Interviewer: The target is the IrrE N-terminal-like domain-containing protein from Nocardioides.

Target sequence: MREPVRSNHHPWRRFGQLTDWSLRWAELPEGVMGVTCHRSRTVTLAVGMSQAERRCTIAHETEHILRGPVDRAAAAREERIIDRTVAGLLLPRGGEVVDALVSARGHLETAADGLWVDDYLLQVRLATLNASDQLDAARRLAGVLI

Starting minibinder: MNEEVRKFRNLLDYISASLGKDKRFEVVFLFFSYAANAIAPEVTDPEDKKEILEIRREARKILKKLKEQ

Computed backbone of the complex, before any changes:
């Protein structure tokens, strides 16, 4: 197994360097994986997540910390920006992401497991690949699935 | 027409004719749509841009049909 595209990004170490922030675990509303509370300086992660999901979620919540609070009206846009930022941090080299997907014969869950990210973050990254990588993916997936 | 645009068209035509009804290839047509999206802003020739957008439309149509299976 290749390490996750040789990213130098280490989400748990990066969060750990924020010594004025606390981490806790709780049951969260359905569909909510993590919450950043700026007032209490606390990140809450949902119990029951996989290791890859926890890794992606702590990276995401750390971006909330570093970017600061935003108005409710800007929240949806902020989430999209953070999603794309985290995808780029955890999966910095598009060619290696394509390689993983081709090796997995297009099975997103298998590719995401091998890249140590959740399925959602992999899909975010795949949609942001440059034209060369997108066309390479199409050609190579067609080749292995025929 | 630009040679790269022609290659892109030929690849879509080949794959869609062979595999456009096979759900296993849904992900291939997803990437054709993504590739067309990434290429279109960089193309300045109006006929080439029209062709890229048509490729995207065809890939999305196939993708929609495969998702309905």
């Amino acid at each position: 197994m290749r390490e996750p595209v040789r990213s130098n990004h280490h989400p748990w170490r990066r969060f750990g360097q924020l010594t004025d922030w606390s981490l806790r675990w709780a049951e969260l509303p359905e569909g909510v994986m993590g919450v950043t509370c700026h007032r209490s300086r606390t990140v809450t992660l949902a119990v029951g997540m996989s290791q890859a999901e926890r890794r992606c979620t702590i990276a995401h919540e750390t971006e909330h910390i570093l970017r600061g609070p935003v108005d409710r009206a800007a929240a949806a846009r902020e989430e999209r920006i953070i999603d794309r930022t985290v995808a780029g941090l955890l999966l910095p080299r598009g060619g290696e992401v394509v390689d993983a997907l081709v090796s997995a014969r297009g099975h997103l869950e298998t590719a995401a497991d091998g890249l140590w990210v959740d399925d959602y973050l992999l899909q975010v990254r795949l949609a942001t690949l440059n034209a060369s990588d997108q066309l390479d993916a199409a050609r190579r997936l067609a080749g292995v699935l025929i | 027409m630009n040679e790269e645009v022609r290659k892109f068209r030929n690849l879509l035509d080949y794959i869609s004719a062979s595999l456009g009804k096979d759900k296993r290839f849904e992900v291939v047509f997803l990437f054709f749509s993504y590739a067309a999206n990434a290429i279109a802003p960089e193309v300045t020739d109006p006929e080439d841009k029209k062709e890229i957008l048509e490729i995207r439309r065809e890939a999305r149509k196939i993708l929609k049909k495969l998702k309905e299976q």

Designer: Every structure and binding outcome here is a computer prediction, not a measurement.

Interviewer: True or false: Ala38→Leu, in the binder's second helix, would boost predicted affinity.

Designer: False; predicted affinity drops sharply. Ala38 rests against the target's Ala131, and with leucine there is no reliable binding pose. The spot probably has little room for a bigger side chain. The starting design remains the current lead.

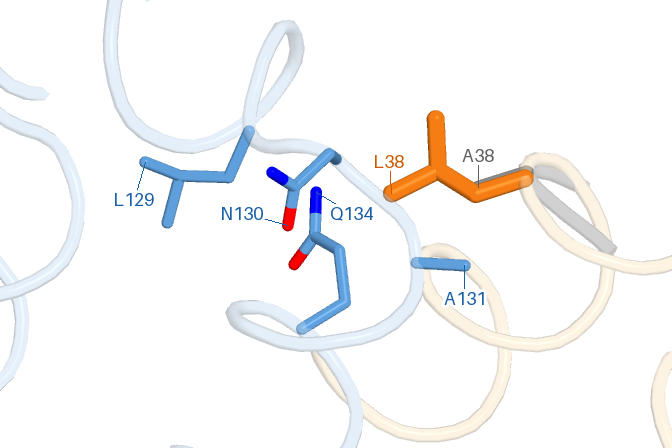
Ala38→Leu overlaid on the earlier pose near target Ala131 and Gln134, with the old side chain gray, the new one orange and target residues blue. Dashes in these pictures mark polar contacts in a single prediction; a bond that most other predictions lack is treated as absent in the text.

Interviewer: Does pairing Phe8→Leu in the first helix with Tyr34→Thr in the second raise, lower or preserve predicted binding?

Designer: It lowers it. Phe8 lies against the target's Leu135, and Tyr34 against its Leu126, Ala127 and Gln134. The mutant loses both rings and cannot be placed with confidence, but neither swap can be blamed alone.

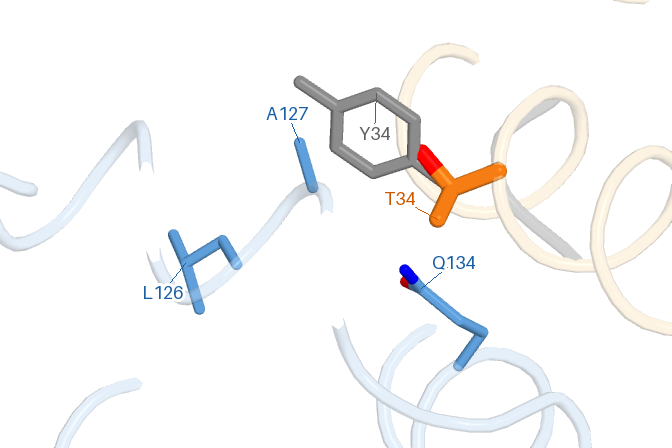
Tyr34→Thr overlaid on the earlier pose, beside target Leu126, Ala127 and Gln134.

Interviewer: Is the binder predicted to be worse than the current lead after Tyr34→Gln?

Designer: No, it is predicted to bind far better. Glutamine gives up the packing on the target's Leu126, stays against Ala127 and Gln134, and adds a hydrogen bond to Gln134. A flexible amide seems to suit this partly polar patch. Elsewhere, binder Ser18 reaches target Ile146, and binder Arg24 bonds to the backbone of target Arg105. This mutant becomes the current lead.

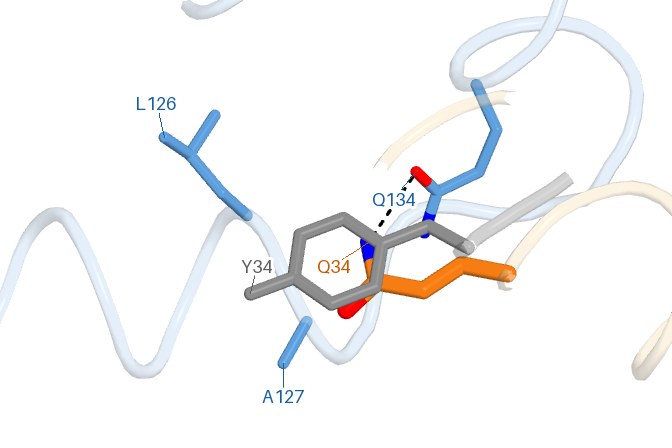
Tyr34→Gln beside target Leu126, Ala127 and Gln134.

Interviewer: True or false: Asn2→Asp with Phe31→Leu would improve predicted affinity.

Designer: False; it falls steeply in the model. Position 2, at the binder's tip, makes no lasting contact either way. Phe31, in the second helix, spans the target's Leu101, Leu126, Gln134, Ala137, Ala138 and Leu141, while leucine keeps only Ala137. An underfilled hydrophobic pocket is the likely cause, though the swaps come together.

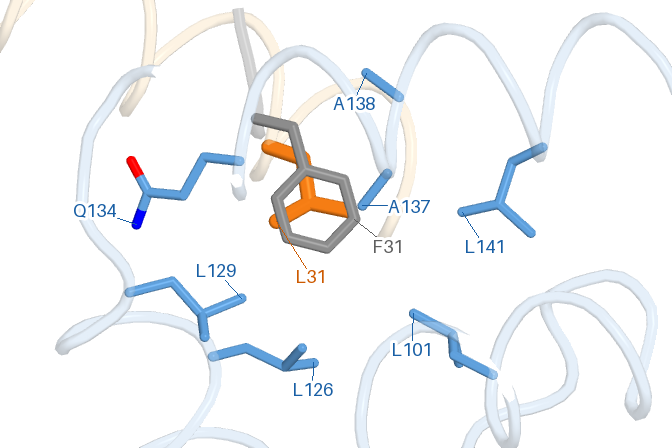
Phe31→Leu among target residues including Leu101, Leu126, Ala137 and Leu141.

Interviewer: Does Arg24→Glu, early in the second helix, raise, lower or preserve predicted binding?

Designer: It lowers it greatly, leaving no dependable pose. Arg24 touches the target's Gly106, His107 and Leu145, and hydrogen-bonds to His107 and the Arg105 backbone. Glutamate might seem attractive, since it removes a positive charge near Arg105, but that is not enough in this design. The contacts do not say why.

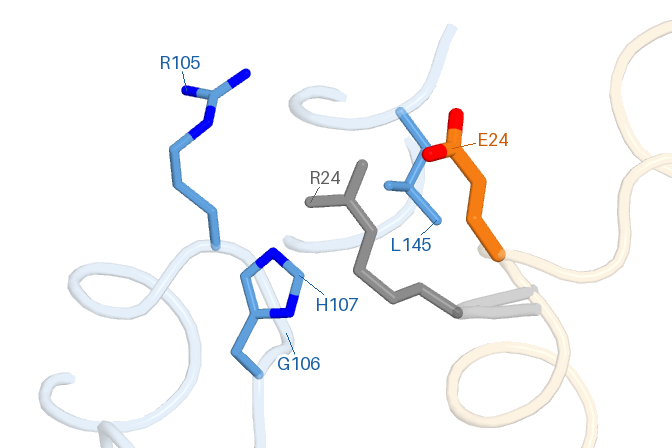
Arg24→Glu overlaid on the earlier pose, near target Arg105, Gly106, His107 and Leu145.

Interviewer: Is predicted binding worse than the current lead's after Asp22→Asn and Ala38→Arg?

Designer: Yes, much worse. Asp22, in a binder loop, only grazes the target's Leu145, while Ala38 sits against its Ala131. No convincing pose emerges. Crowding at position 38 would fit the leucine result, although the loop swap may contribute.

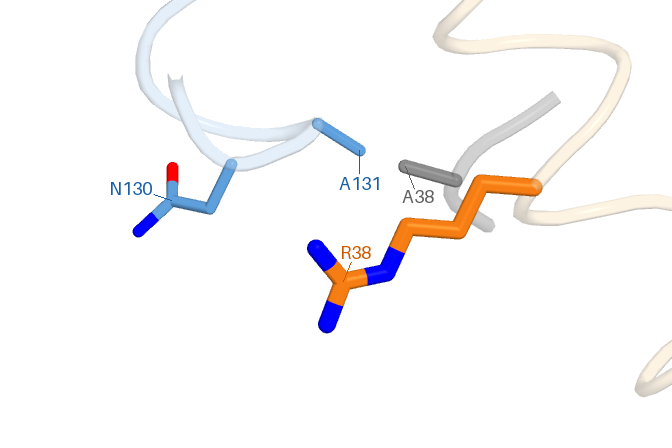
Ala38→Arg near target Asn130 and Ala131.

Interviewer: True or false: Glu4→Asn and Phe8→Ala, both in the first helix, would boost predicted affinity.

Designer: True, predicted affinity goes up. Glu4 has no steady contact, whereas asparagine brushes the target's Ala131 and Leu135. Alanine at position 8 still touches Leu135, so the ring appears dispensable. Less bulk may let the helix settle better, but the credit is shared. Both swaps join the current lead.

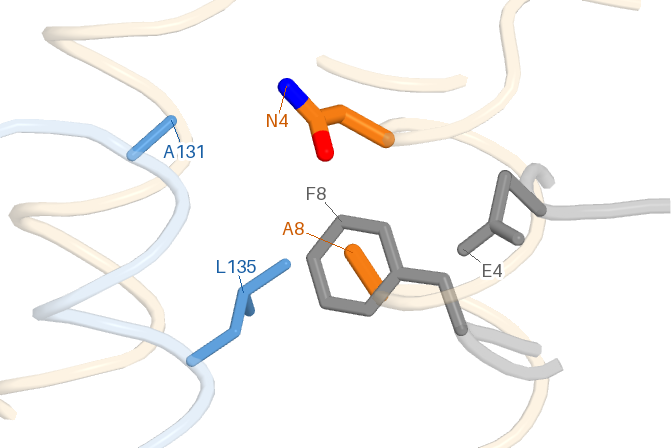
Phe8→Ala and Glu4→Asn beside target Ala131 and Leu135.

Interviewer: Does Phe31→Leu with Ala38→Gly raise, lower or preserve predicted binding?

Designer: It lowers it. Leucine keeps much of the ring's packing but misses the target's Leu101, and glycine, which also tends to weaken helices, scarcely reaches its Ala131. Binder Gln34 loses a hydrogen bond it makes to the target's Leu126 backbone in the current lead. New contacts from binder Tyr14 and Ala35 apparently do not compensate.

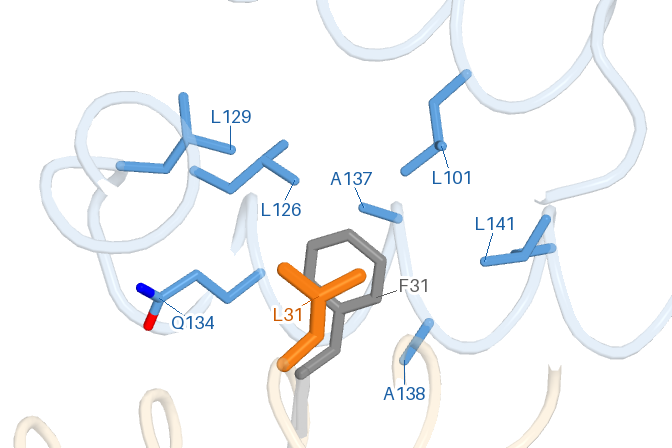
Phe31→Leu with target residues including Leu101, Leu126, Gln134 and Ala138.

Interviewer: Is the binder expected to be worse than the current lead after Val28→Met and Ile39→Tyr?

Designer: Yes, far worse, with no trustworthy pose. Both sit in the second helix, Val28 against the target's Ala138, Leu141 and Ala142, and Ile39 against its Ala131. Target alanines allow a close approach, so either larger side chain could push the helices apart.

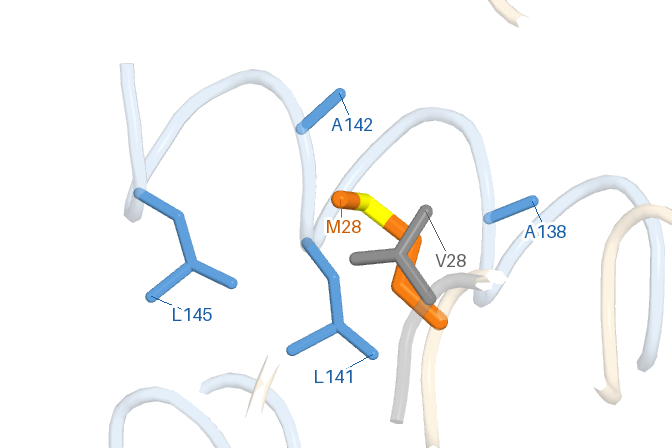
Val28→Met near target Ala138, Leu141, Ala142 and Leu145.

Interviewer: True or false: Leu11→Tyr with Arg24→Tyr would raise predicted affinity.

Designer: False; it stays about level. In the first helix, Tyr11 keeps leucine's contact with the target's Arg139 and adds Leu135, which binder Ala8 lets go. Tyr24 loses the bond to the target's Arg105 backbone and the nearby like charge, but retains Gly106, Leu145 and the His107 hydrogen bond. Gains and losses may cancel, and the current lead stands.

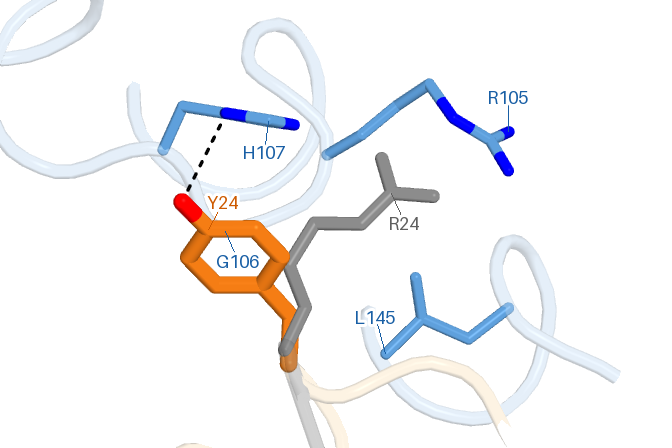
Arg24→Tyr beside target Arg105, Gly106, His107 and Leu145.

Interviewer: Does Phe31→Leu by itself raise, lower or preserve predicted binding?

Designer: It lowers it sharply. Leucine holds the target's Leu126, Ala137 and Ala138 but loses Leu101 and Gln134, and binder Gln34 again loses its bond to the Leu126 backbone. With the swap isolated, the ring clearly matters to the prediction, probably because its broad face fills space that leucine cannot.

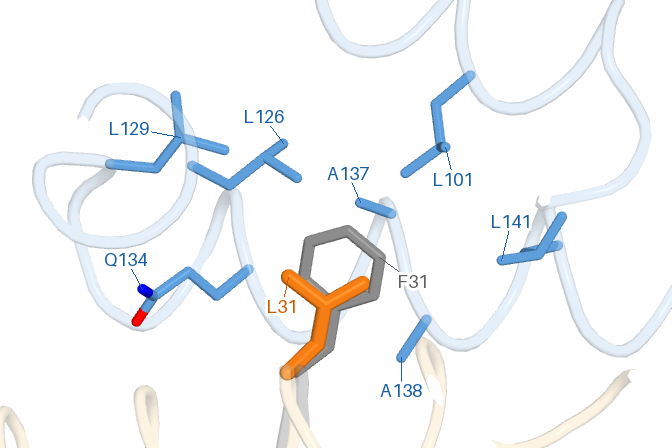
Phe31→Leu amid target residues including Leu101, Leu126, Gln134 and Ala137.

Interviewer: Is predicted binding worse than the current lead's after Lys67→Arg?

Designer: No, it is about the same. The position lies in the binder's third helix, where neither residue engages the target, and the charge is unchanged. Some distant contacts shift, with no evident net effect. The swap is not kept.

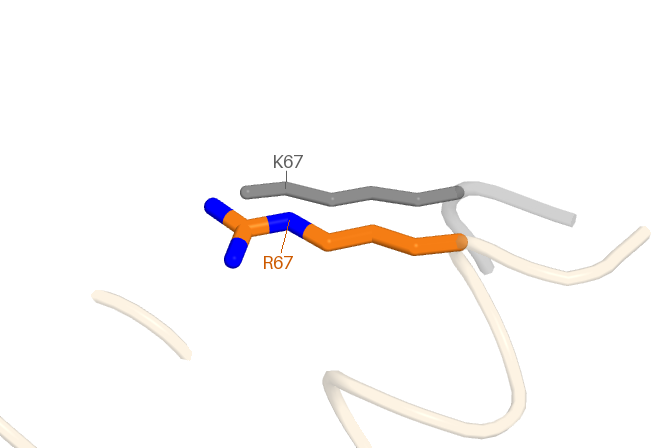
Lys67→Arg, with no target residue close enough to be drawn.

Interviewer: True or false: Ile15→Val in the first helix, together with Arg24→Glu, would boost predicted affinity.

Designer: True, it rises in the model. Valine keeps isoleucine's contact with the target's Ala142. Glu24 gives up the bond to the target's Arg105 backbone and sheds the like charge, while keeping Gly106, Leu145 and the His107 hydrogen bond. Binder Asn4, Leu11 and Tyr14 gain packing on target Leu135, Ala138 and Ile146, respectively. Both swaps enter the current lead.

Glutamate alone fares badly in the earlier design, so charge cannot be the whole explanation. Its effect seems to depend on the first helix, which now differs at positions 4, 8 and 15.

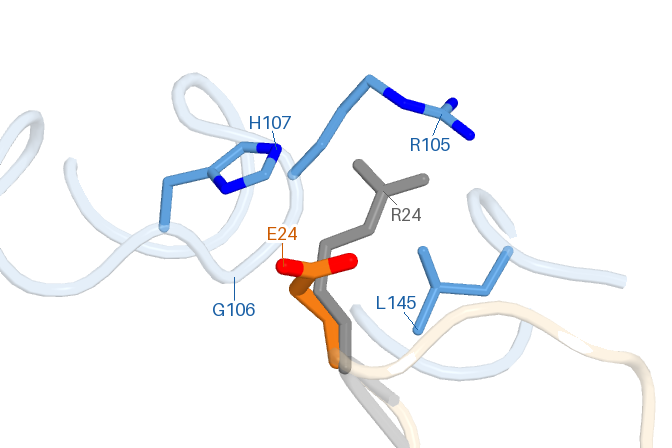
Arg24→Glu beside target Arg105, Gly106, His107 and Leu145.

Interviewer: Does Leu30→Gln with Phe31→Leu raise, lower or preserve predicted binding?

Designer: It lowers it. Leu30, in the second helix, has no stable partner, whereas glutamine hydrogen-bonds to the target's Gln123. Binder Glu24 also gains a salt bridge to target Arg105. But Leu31 loses the target's Leu101 and Leu126, and the polar gains apparently cannot replace that packing.

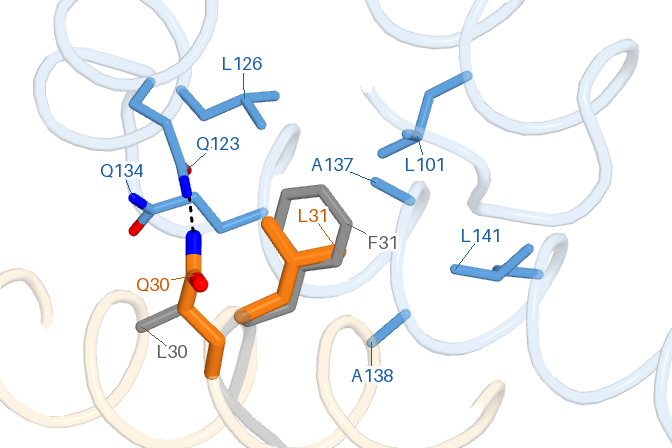
Phe31→Leu and Leu30→Gln near target residues including Leu101, Gln123 and Leu126.

Interviewer: Is the binder predicted to be worse than the current lead after Tyr14→Arg?

Designer: Yes, it is predicted to bind worse. Tyr14, in the first helix, lies against the target's Ile146, while arginine finds no lasting contact. Binder Glu24 also loses its bond to target His107. A ring plausibly covers that greasy side chain better than a charged group does.

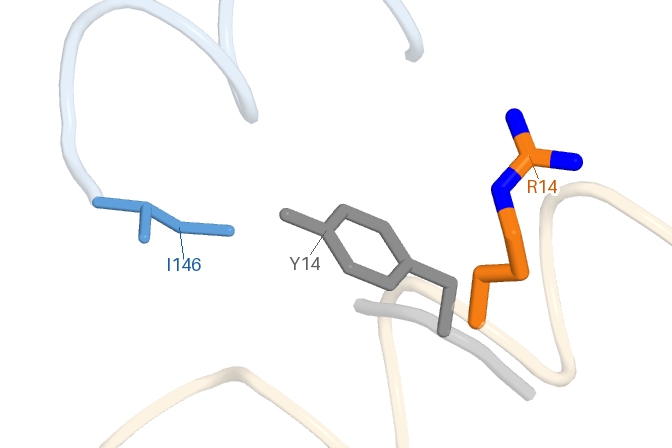
Tyr14→Arg near target Ile146.

Interviewer: True or false: Lys7→Glu with Leu30→Gln would boost predicted affinity.

Designer: False; predicted affinity goes down. Lys7, in the first helix, just skims the target's Leu135, while glutamate packs against it and forms a salt bridge with target Arg139. Gln30 finds no partner here. Binder Val15 loses target Ala142, and binder Asp22 loses target Leu145. Those losses may outweigh the salt bridge, but neither swap is isolated.

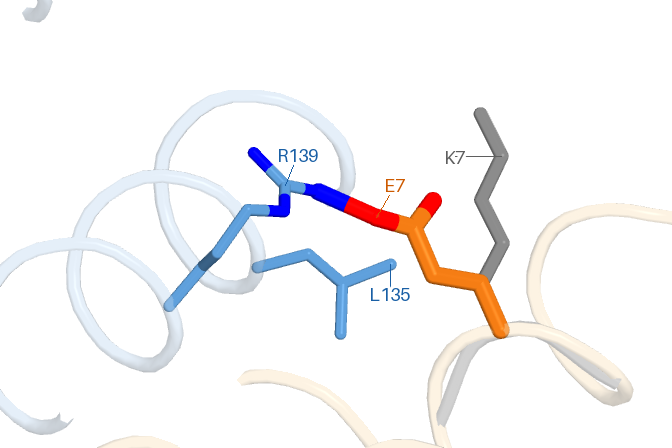
Lys7→Glu beside target Leu135 and Arg139.

Interviewer: Which design comes out best overall?

Designer: The one carrying Glu4→Asn, Phe8→Ala, Ile15→Val, Arg24→Glu and Tyr34→Gln. It is predicted to bind far better than the start, with a confidently modelled interface.

Final sequence: MNENVRKARNLLDYVSASLGKDKEFEVVFLFFSQAANAIAPEVTDPEDKKEILEIRREARKILKKLKEQ

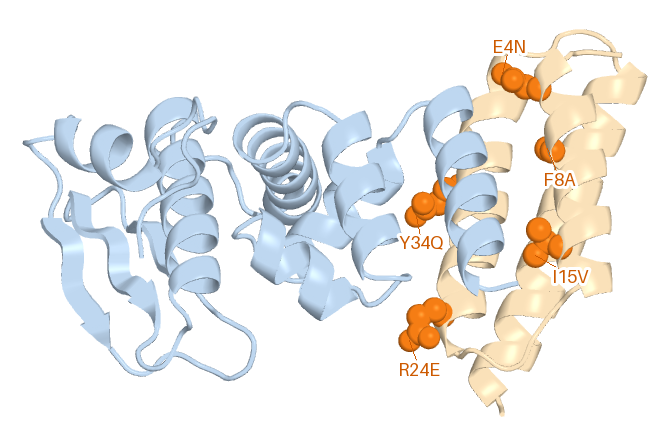
The final complex, with the target pale blue, the binder pale orange and side chains that differ from the start as orange spheres.

Interviewer: What does this target want from a binder?

Designer: The predictions favor close, mostly hydrophobic packing along the target's stretch from Ala131 to Ile146. The binder's second helix carries most of it, with Phe31 filling the pocket by target Leu101 and Leu126, supported by Phe25, Val27, Val28 and Phe32. Binder position 34 does best with glutamine, which bonds to target Gln134 and the Leu126 backbone, and position 38 with a small alanine against target Ala131.

In the first helix, they favor Tyr14 against target Ile146 and, as parts of paired swaps, the smaller Asn4, Ala8 and Val15. Binder position 24 bonds to target His107 as arginine, tyrosine or glutamate, with the best choice depending on context.

They argue against shrinking Phe31, enlarging Ala38, putting arginine at position 14, or adding bulk at positions 28 and 39 together. A new salt bridge or hydrogen bond is no assurance of better predicted binding when packing is lost elsewhere.